A helical minibinder for a DUF4170 domain-containing protein

The site on this alphaproteobacterial DUF4170 domain-containing protein posed a problem of mixed chemistry. A helix exposed methionine, isoleucine and tryptophan beside an arginine, while the neighbouring loops and strand offered backbone polar groups and charges of both signs. A binder had to cover the nonpolar surface without stranding those polar groups. All structures and outcomes here were computed, and none was checked by experiment.

Target sequence: MDKRSYWVVGGEYADTSFSALVEGTPEERFGPFTESGAHECWRALTGKTVDNAMVRYFVRNEDDRQGKAFFVVGGEYAGTDFKTMAEGHSVERYGPFEKQEAMIFWRGITSQTVDSALHRYDIVSDREIDDFLGRFAAG

Starting binder, 72 residues: SNESEEERKLRIRLMLHRPLNRAHFIFGSTLLDIIMAAKRAGASKEEIDRLWSLYDDADDMRDKVDAAINAI

In silico complex, binder last:
């Protein structure tokens, strides 16, 4: 049995933070590969796009997350811009989930807080989760 | 009353964000029910993926309304 659980994902990003693709462009995905195959694919894609600083690709392993690439994140925010958590609270994270499982969990936890204007939960992918959580790590 | 202008704006925004939270939750919850029913009815993966994309559309609409409320 081969471990073809690796993917190469990315494309042209809107800025050098590499957090959002150019509006209207879908994420490019290539796979599944073995680990070495994914790194070779990454090298080829990066080499073809080296002159465009806004193009970036990443190797992702989905072996332990076959179908489980999503998280539910959030909690009680400090304000209506939903950028910082309320005093004494840290961002909550649940997962990993497959997509339907994430939606079911999201519905359950959101139903408990729907009347609170400052509570919010979102579904984010495994590609987004580190950037999302990094927004709150400075506390 | 000793409510500051910042406190008054926050109170009004919370009053407006609450119904937004309810609308977003109801749409998302209904969408989940629709997707599960479509799967039981034998919908294709492509049809299911299109239904899932409507959750992203709901988030986009919520964000637009967030911005409109916060501009008051």
């Amino acid at each position: 049995m081969d471990k073809r659980s690796y993917w190469v994902v990315g494309g042209e990003y809107a800025d050098t933070s590499f957090s959002a693709l150019v509006e209207g462009t879908p994420e490019e995905r290539f796979g599944p590969f073995t680990e070495s195959g994914a790194h070779e694919c990454w090298r080829a894609l990066t080499g073809k796009t080296v002159d465009n600083a806004m193009v970036r690709y990443f190797v992702r392993n989905e072996d332990d997350r076959q179908g489980k690439a999503f998280f539910v994140v959030g909690g009680e925010y400090a304000g209506t811009d939903f950028k910082t958590m309320a005093e004494g609270h840290s961002v909550e994270r649940y997962g990993p989930f497959e997509k339907q499982e994430a939606m079911i969990f999201w519905r359950g936890i959101t139903s408990q807080t729907v009347d609170s204007a400052l509570h919010r939960y979102d579904i984010v992918s495994d590609r987004e989760i580190d950037d999302f959580l990094g927004r709150f790590a400075a506390g | 009353s000793n409510e500051s202008e910042e406190e008054r704006k926050l109170r009004i925004r919370l009053m407006l964000h609450r119904p937004l939270n309810r609308a977003h939750f109801i749409f998302g919850s209904t969408l989940l029910d629709i997707i599960m029913a479509a799967k039981r009815a034998g919908a294709s993966k492509e049809e299911i993926d299109r239904l899932w994309s409507l959750y992203d559309d709901a988030d986009d609409m919520r964000d637009k309304v967030d911005a409109a409320i916060n501009a008051i």

The binder faced the site with two helices. Below, residues numbered 80 or higher belong to the target, and lower numbers belong to the binder. Each round modified the best design so far and was compared with it.

Round 1. N21S and D63Q were examined together, and predicted binding was unaffected. On helix 1, N21 had hydrogen-bonded to the backbone of target S116, whereas the shorter serine only grazed V114. On helix 2, Q63 lost the aspartate's faint contact with R120. Binder L14 gained contact with T80. The backbone hydrogen bond seemed dispensable in this combination, and neither substitution was kept.

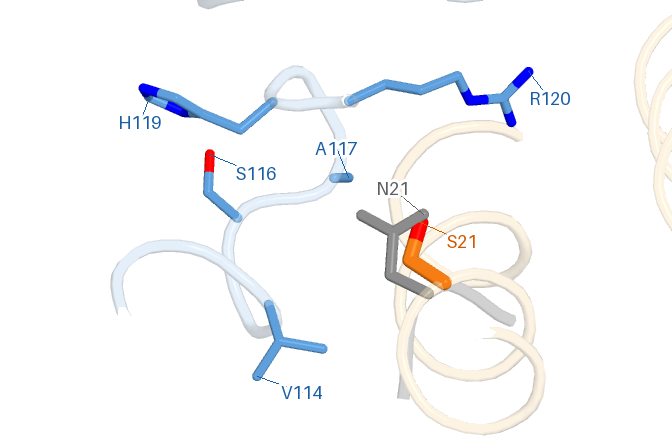
N21S near target V114, S116 and A117, with the old side chain gray, the new one orange and target residues blue. The close-ups each come from a single predicted structure, whose polar contacts are dashed; some don't hold up in repeat predictions, and the text doesn't count them.

Round 2. In the presence of R13S and R62K, predicted binding was diminished. R13, on helix 1, had only brushed target T80, while R62, on helix 2, lay against the like-charged R120 and formed a salt bridge with D122. Lysine retains the charge but lacks the flat guanidinium group that can stack on another arginine. That may have mattered, but the variant could not be placed reliably and was dropped.

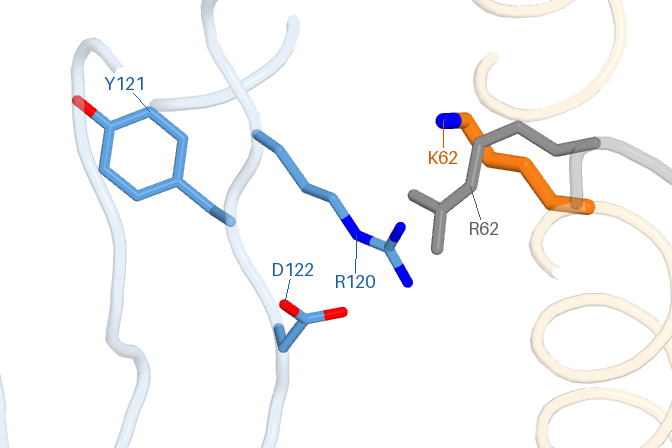
R62K beside target R120, Y121 and D122.

Round 3. R22A with S29I weakened modelled binding and was discarded. Both sat on helix 1, where R22 had touched target V114 and paired with D115, and S29 had hydrogen-bonded to R107. Neither new side chain could form such polar bonds, a possible explanation, although the variant's position on the target was uncertain.

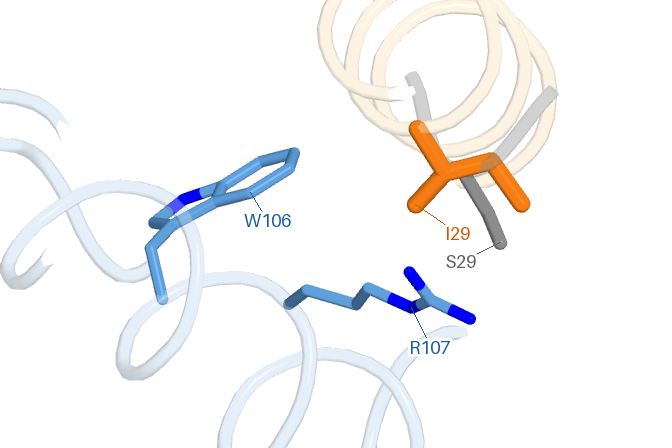
S29I beside target W106 and R107.

Round 4. Introduced into helix 1, L14Y and K39E compromised the predicted affinity. L14 had rested against target loop residues A117 and L118, and K39 had hydrogen-bonded to Q100. The pair added a bulky ring and reversed a charge, but without a dependable complex neither could be singled out. Both were set aside.

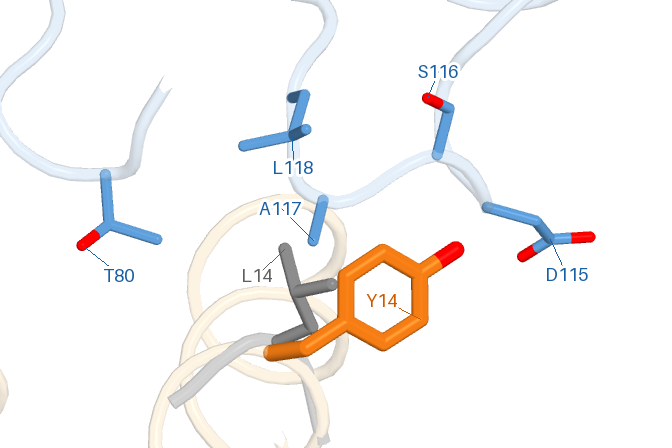
L14Y near target T80, A117 and L118.

Round 5. Variant D63E, modelled against the target, showed no change in affinity and was not retained. The aspartate had been at the fringe of target R120, and the longer glutamate found no stable partner. Together with round 1, this suggested that position 63 contributed little at that stage.

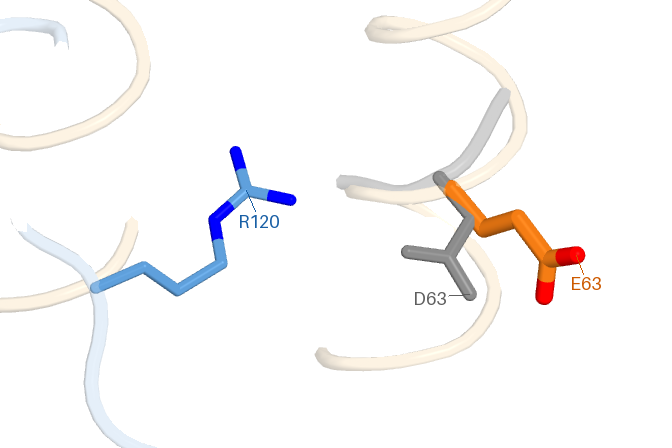
D63E near target R120.

Round 6. L10M and L14E were examined next, and predicted binding was unaffected. L10, early in helix 1, had scarcely reached target T80, and L14 had covered A117 and L118. The old contacts did not explain why a charge was tolerated at that nonpolar spot, and the new binding mode was uncertain. The starting design stayed in place.

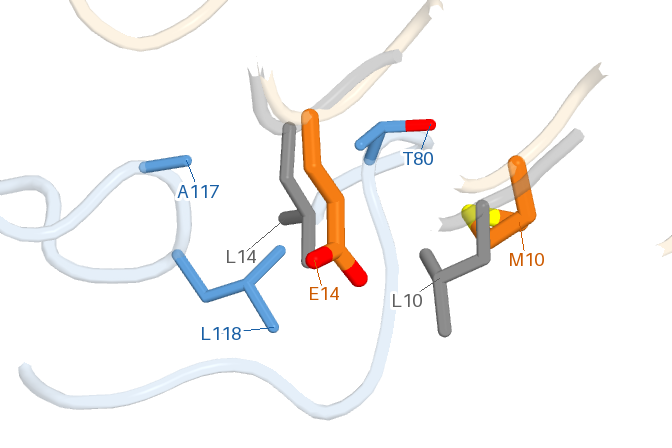
L14E and L10M with target T80, A117 and L118.

Round 7. With R13A and L32V, binding appeared diminished in the model, and the pair was dropped. R13 had been marginal, but L32, on helix 1, had nestled among target M103, I104 and R107. The shorter valine may have underfilled that patch, and it also favors helices less. No trustworthy complex emerged to support either explanation.

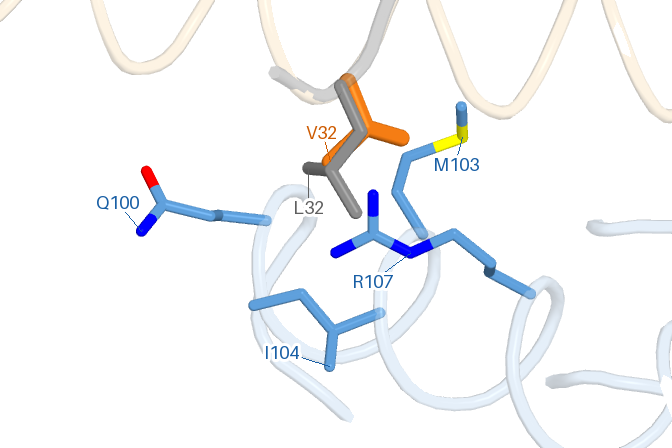
L32V with target Q100, M103, I104 and R107.

Round 8. F25D with R62Q weakened predicted binding and was not kept. The F25 ring, on helix 1, had spanned target W106, R107, T110, S111 and V114. Aspartate offered a small charged group in place of that broad nonpolar face, and glutamine could not reproduce the R62 salt bridge to D122. Either loss was a plausible cause, and the variant's placement was unreliable.

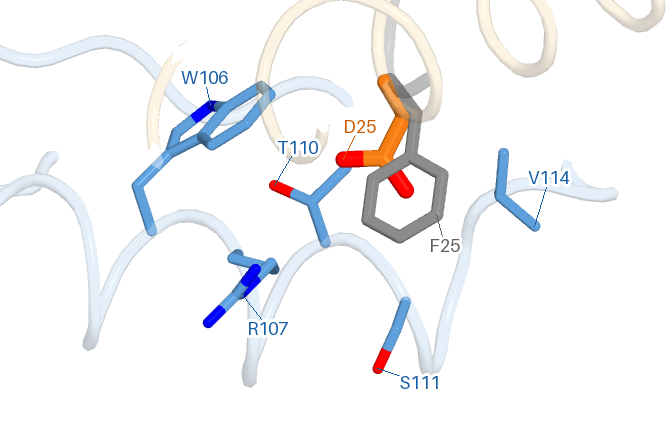
F25D with target W106, R107, T110, S111 and V114, the variant superimposed on the earlier design's pose.

Round 9. Introduced together, K39M and R62Y compromised the computed affinity. Methionine lacked the amine that had bonded to target Q100, and tyrosine lacked the charge that had paired with D122. The geometry remained unresolved, and the variant was discarded. Every replacement of R62 had accompanied a loss, though always alongside another substitution.

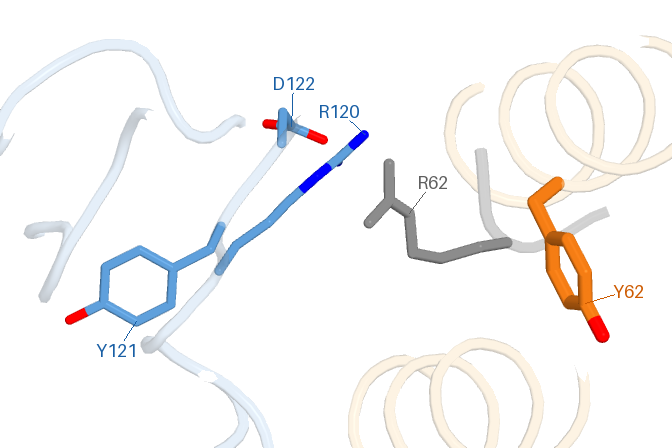
R62Y beside target R120, Y121 and D122.

Round 10. Variant R18K with L32D showed a predicted loss in affinity and was dropped. R18, on helix 1, had lain against target D115 and hydrogen-bonded to its backbone. L32D put a carboxylate where leucine had covered M103 and I104. As in round 7, position 32 seemed to need a sizeable nonpolar side chain, but the second substitution and an uncertain complex left this tentative.

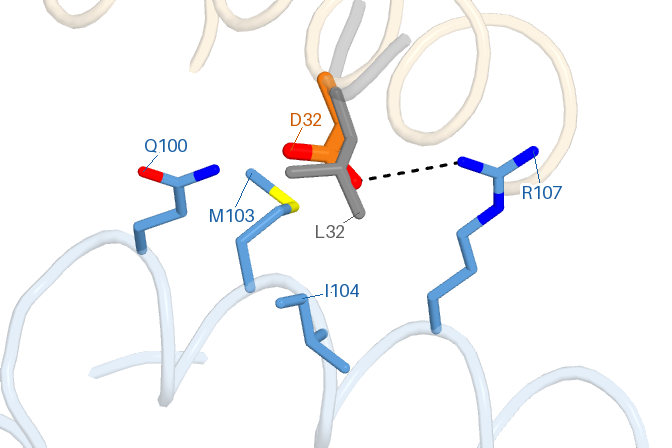
L32D with target Q100, M103, I104 and R107.

Round 11. F25Y was examined alone, and predicted binding was unaffected. Tyrosine preserved the ring that had covered the target surface from W106 to V114, which may explain why it was tolerated. Its own contacts could not be established, and phenylalanine was retained.

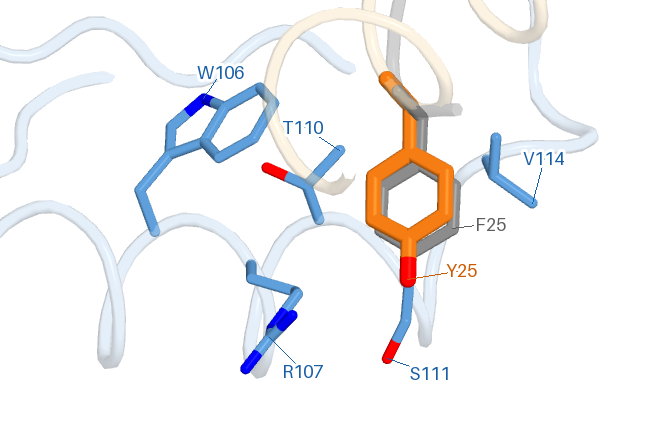
F25Y with target W106, R107, T110, S111 and V114.

Round 12. In the presence of W52H and Y55W, both on helix 2, predicted binding was enhanced. W52 had touched target K99, Q100 and M103, whereas the smaller histidine kept only K99. W55 maintained the tyrosine's contacts with M103 and I123 and also reached W106, while binder I35 came against M103. Shifting the large ring toward this nonpolar cluster probably helped, though the substitutions were not separated. Both entered the best design so far.

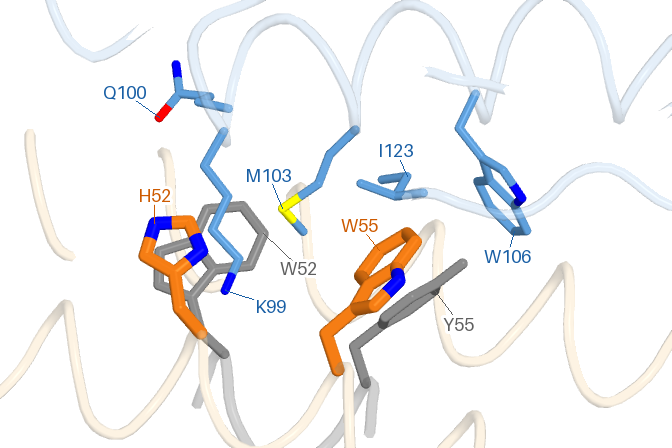
Y55W and W52H with target K99, Q100, M103, W106 and I123.

Round 13. G28L strengthened modelled binding and was carried forward. The glycine on helix 1 had hardly met target W106, whereas leucine settled against its ring. A backbone hydrogen bond between binder S29 and R107, and contact between M36 and Q100, also appeared. This substitution alone produced the gain, plausibly by filling a gap and steadying the helix.

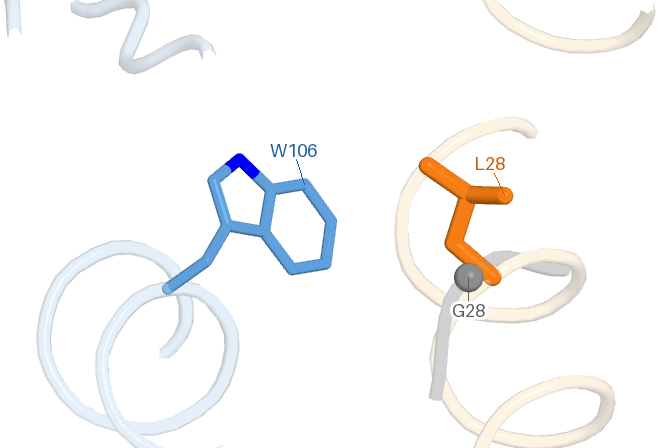
G28L beside target W106.

Round 14. Introduced into the binder, R22Y and S29Q compromised the predicted affinity and were rejected. Y22 leaned on target V114 but gave up the salt bridge to D115. Q29 still touched R107, without the serine's hydrogen bonds. As in round 3, lost polar bonds offered an explanation, but the two positions had again changed together.

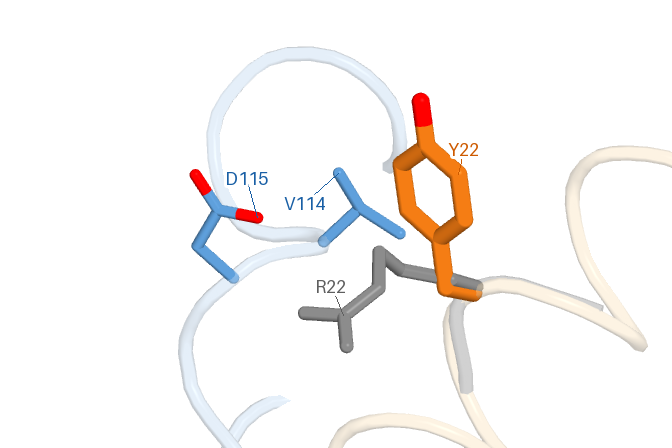
R22Y beside target V114 and D115.

Round 15. Variant K39Q with D66S showed a computed gain in affinity and became the best design so far. Q39 preserved the hydrogen bond to target Q100 without a charge. On helix 2, S66 surrendered the salt bridge to R120 and only skimmed T80, F82 and R120. Binder H17 gained F82 and A117, R18 shifted its packing from D115 to A117, and M36 left Q100. A closer fit of helix 1 to the loops may have outweighed the lost salt bridge.

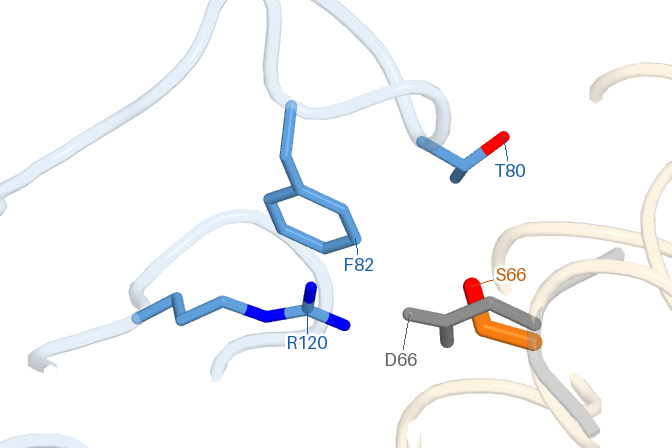
D66S near target T80, F82 and R120.

Round 16. M15E and D33N, both on helix 1, were examined, and predicted binding was enhanced. Neither residue at position 15 engaged the target steadily. N33 replaced the salt bridge to target R107 with a hydrogen bond, and binder S29 lost its contacts with that arginine. The contacts did not account for the gain. Both substitutions were kept.

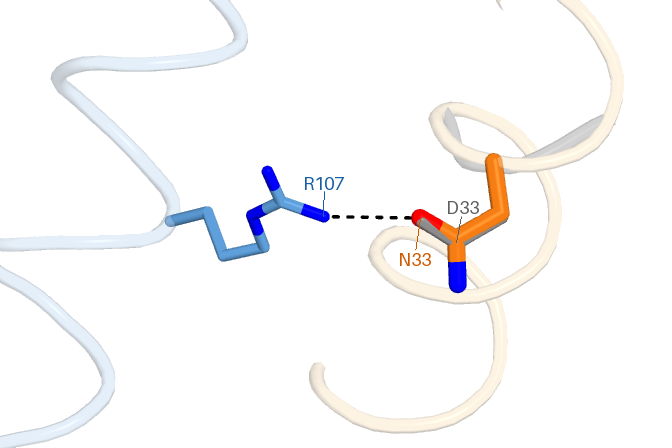
D33N beside target R107.

Round 17. With H17N and N33D, modelled binding was diminished. H17, on helix 1, had lain against target T80, F82 and A117. Asparagine kept F82 and hydrogen-bonded to the A117 backbone, but lost T80. D33 restored the R107 salt bridge, and the S29 contacts returned. These extra polar bonds brought no net benefit, perhaps because the histidine ring fitted better or R107 preferred a neutral partner. Neither substitution was retained.

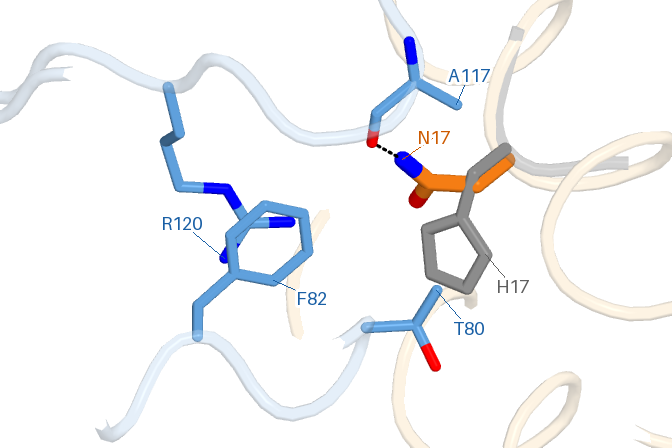
H17N with target T80, F82, A117 and R120.

The best design overall came from round 16 and carried M15E, G28L, D33N, K39Q, W52H, Y55W and D66S. It was predicted to bind far better than the starting design, with a confidently modelled interface.

Final binder: SNESEEERKLRIRLELHRPLNRAHFIFLSTLLNIIMAAQRAGASKEEIDRLHSLWDDADDMRDKVSAAINAI

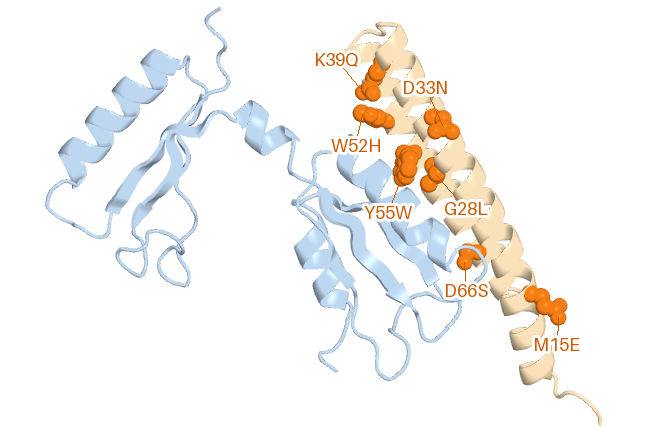
The final complex, with the target pale blue, the binder pale orange and side chains differing from the start as orange spheres.

For this target, the predictions favored nonpolar coverage of the helix bearing M103, I104 and W106. That meant an aromatic ring at binder position 25, leucines at 28 and 32, and tryptophan at 55, accompanied by histidine at 52. Only the benefit of L28 was isolated.

Around that core, they favored arginines at 22 and 62 facing target D115 and D122, neutral amides at 33 and 39 facing R107 and Q100, histidine at 17 against the loops, and serine at 66. Position 63 tolerated both replacements tried, although its aspartate paired with R120 in the final model.

The predictions argued against aspartate at 25 or 32, shortening L32, replacing R62, and changing R22 and S29 together, with the caveat that all these came from paired substitutions. They gave no support to adding salt bridges for their own sake, since two favored variants each gave one up.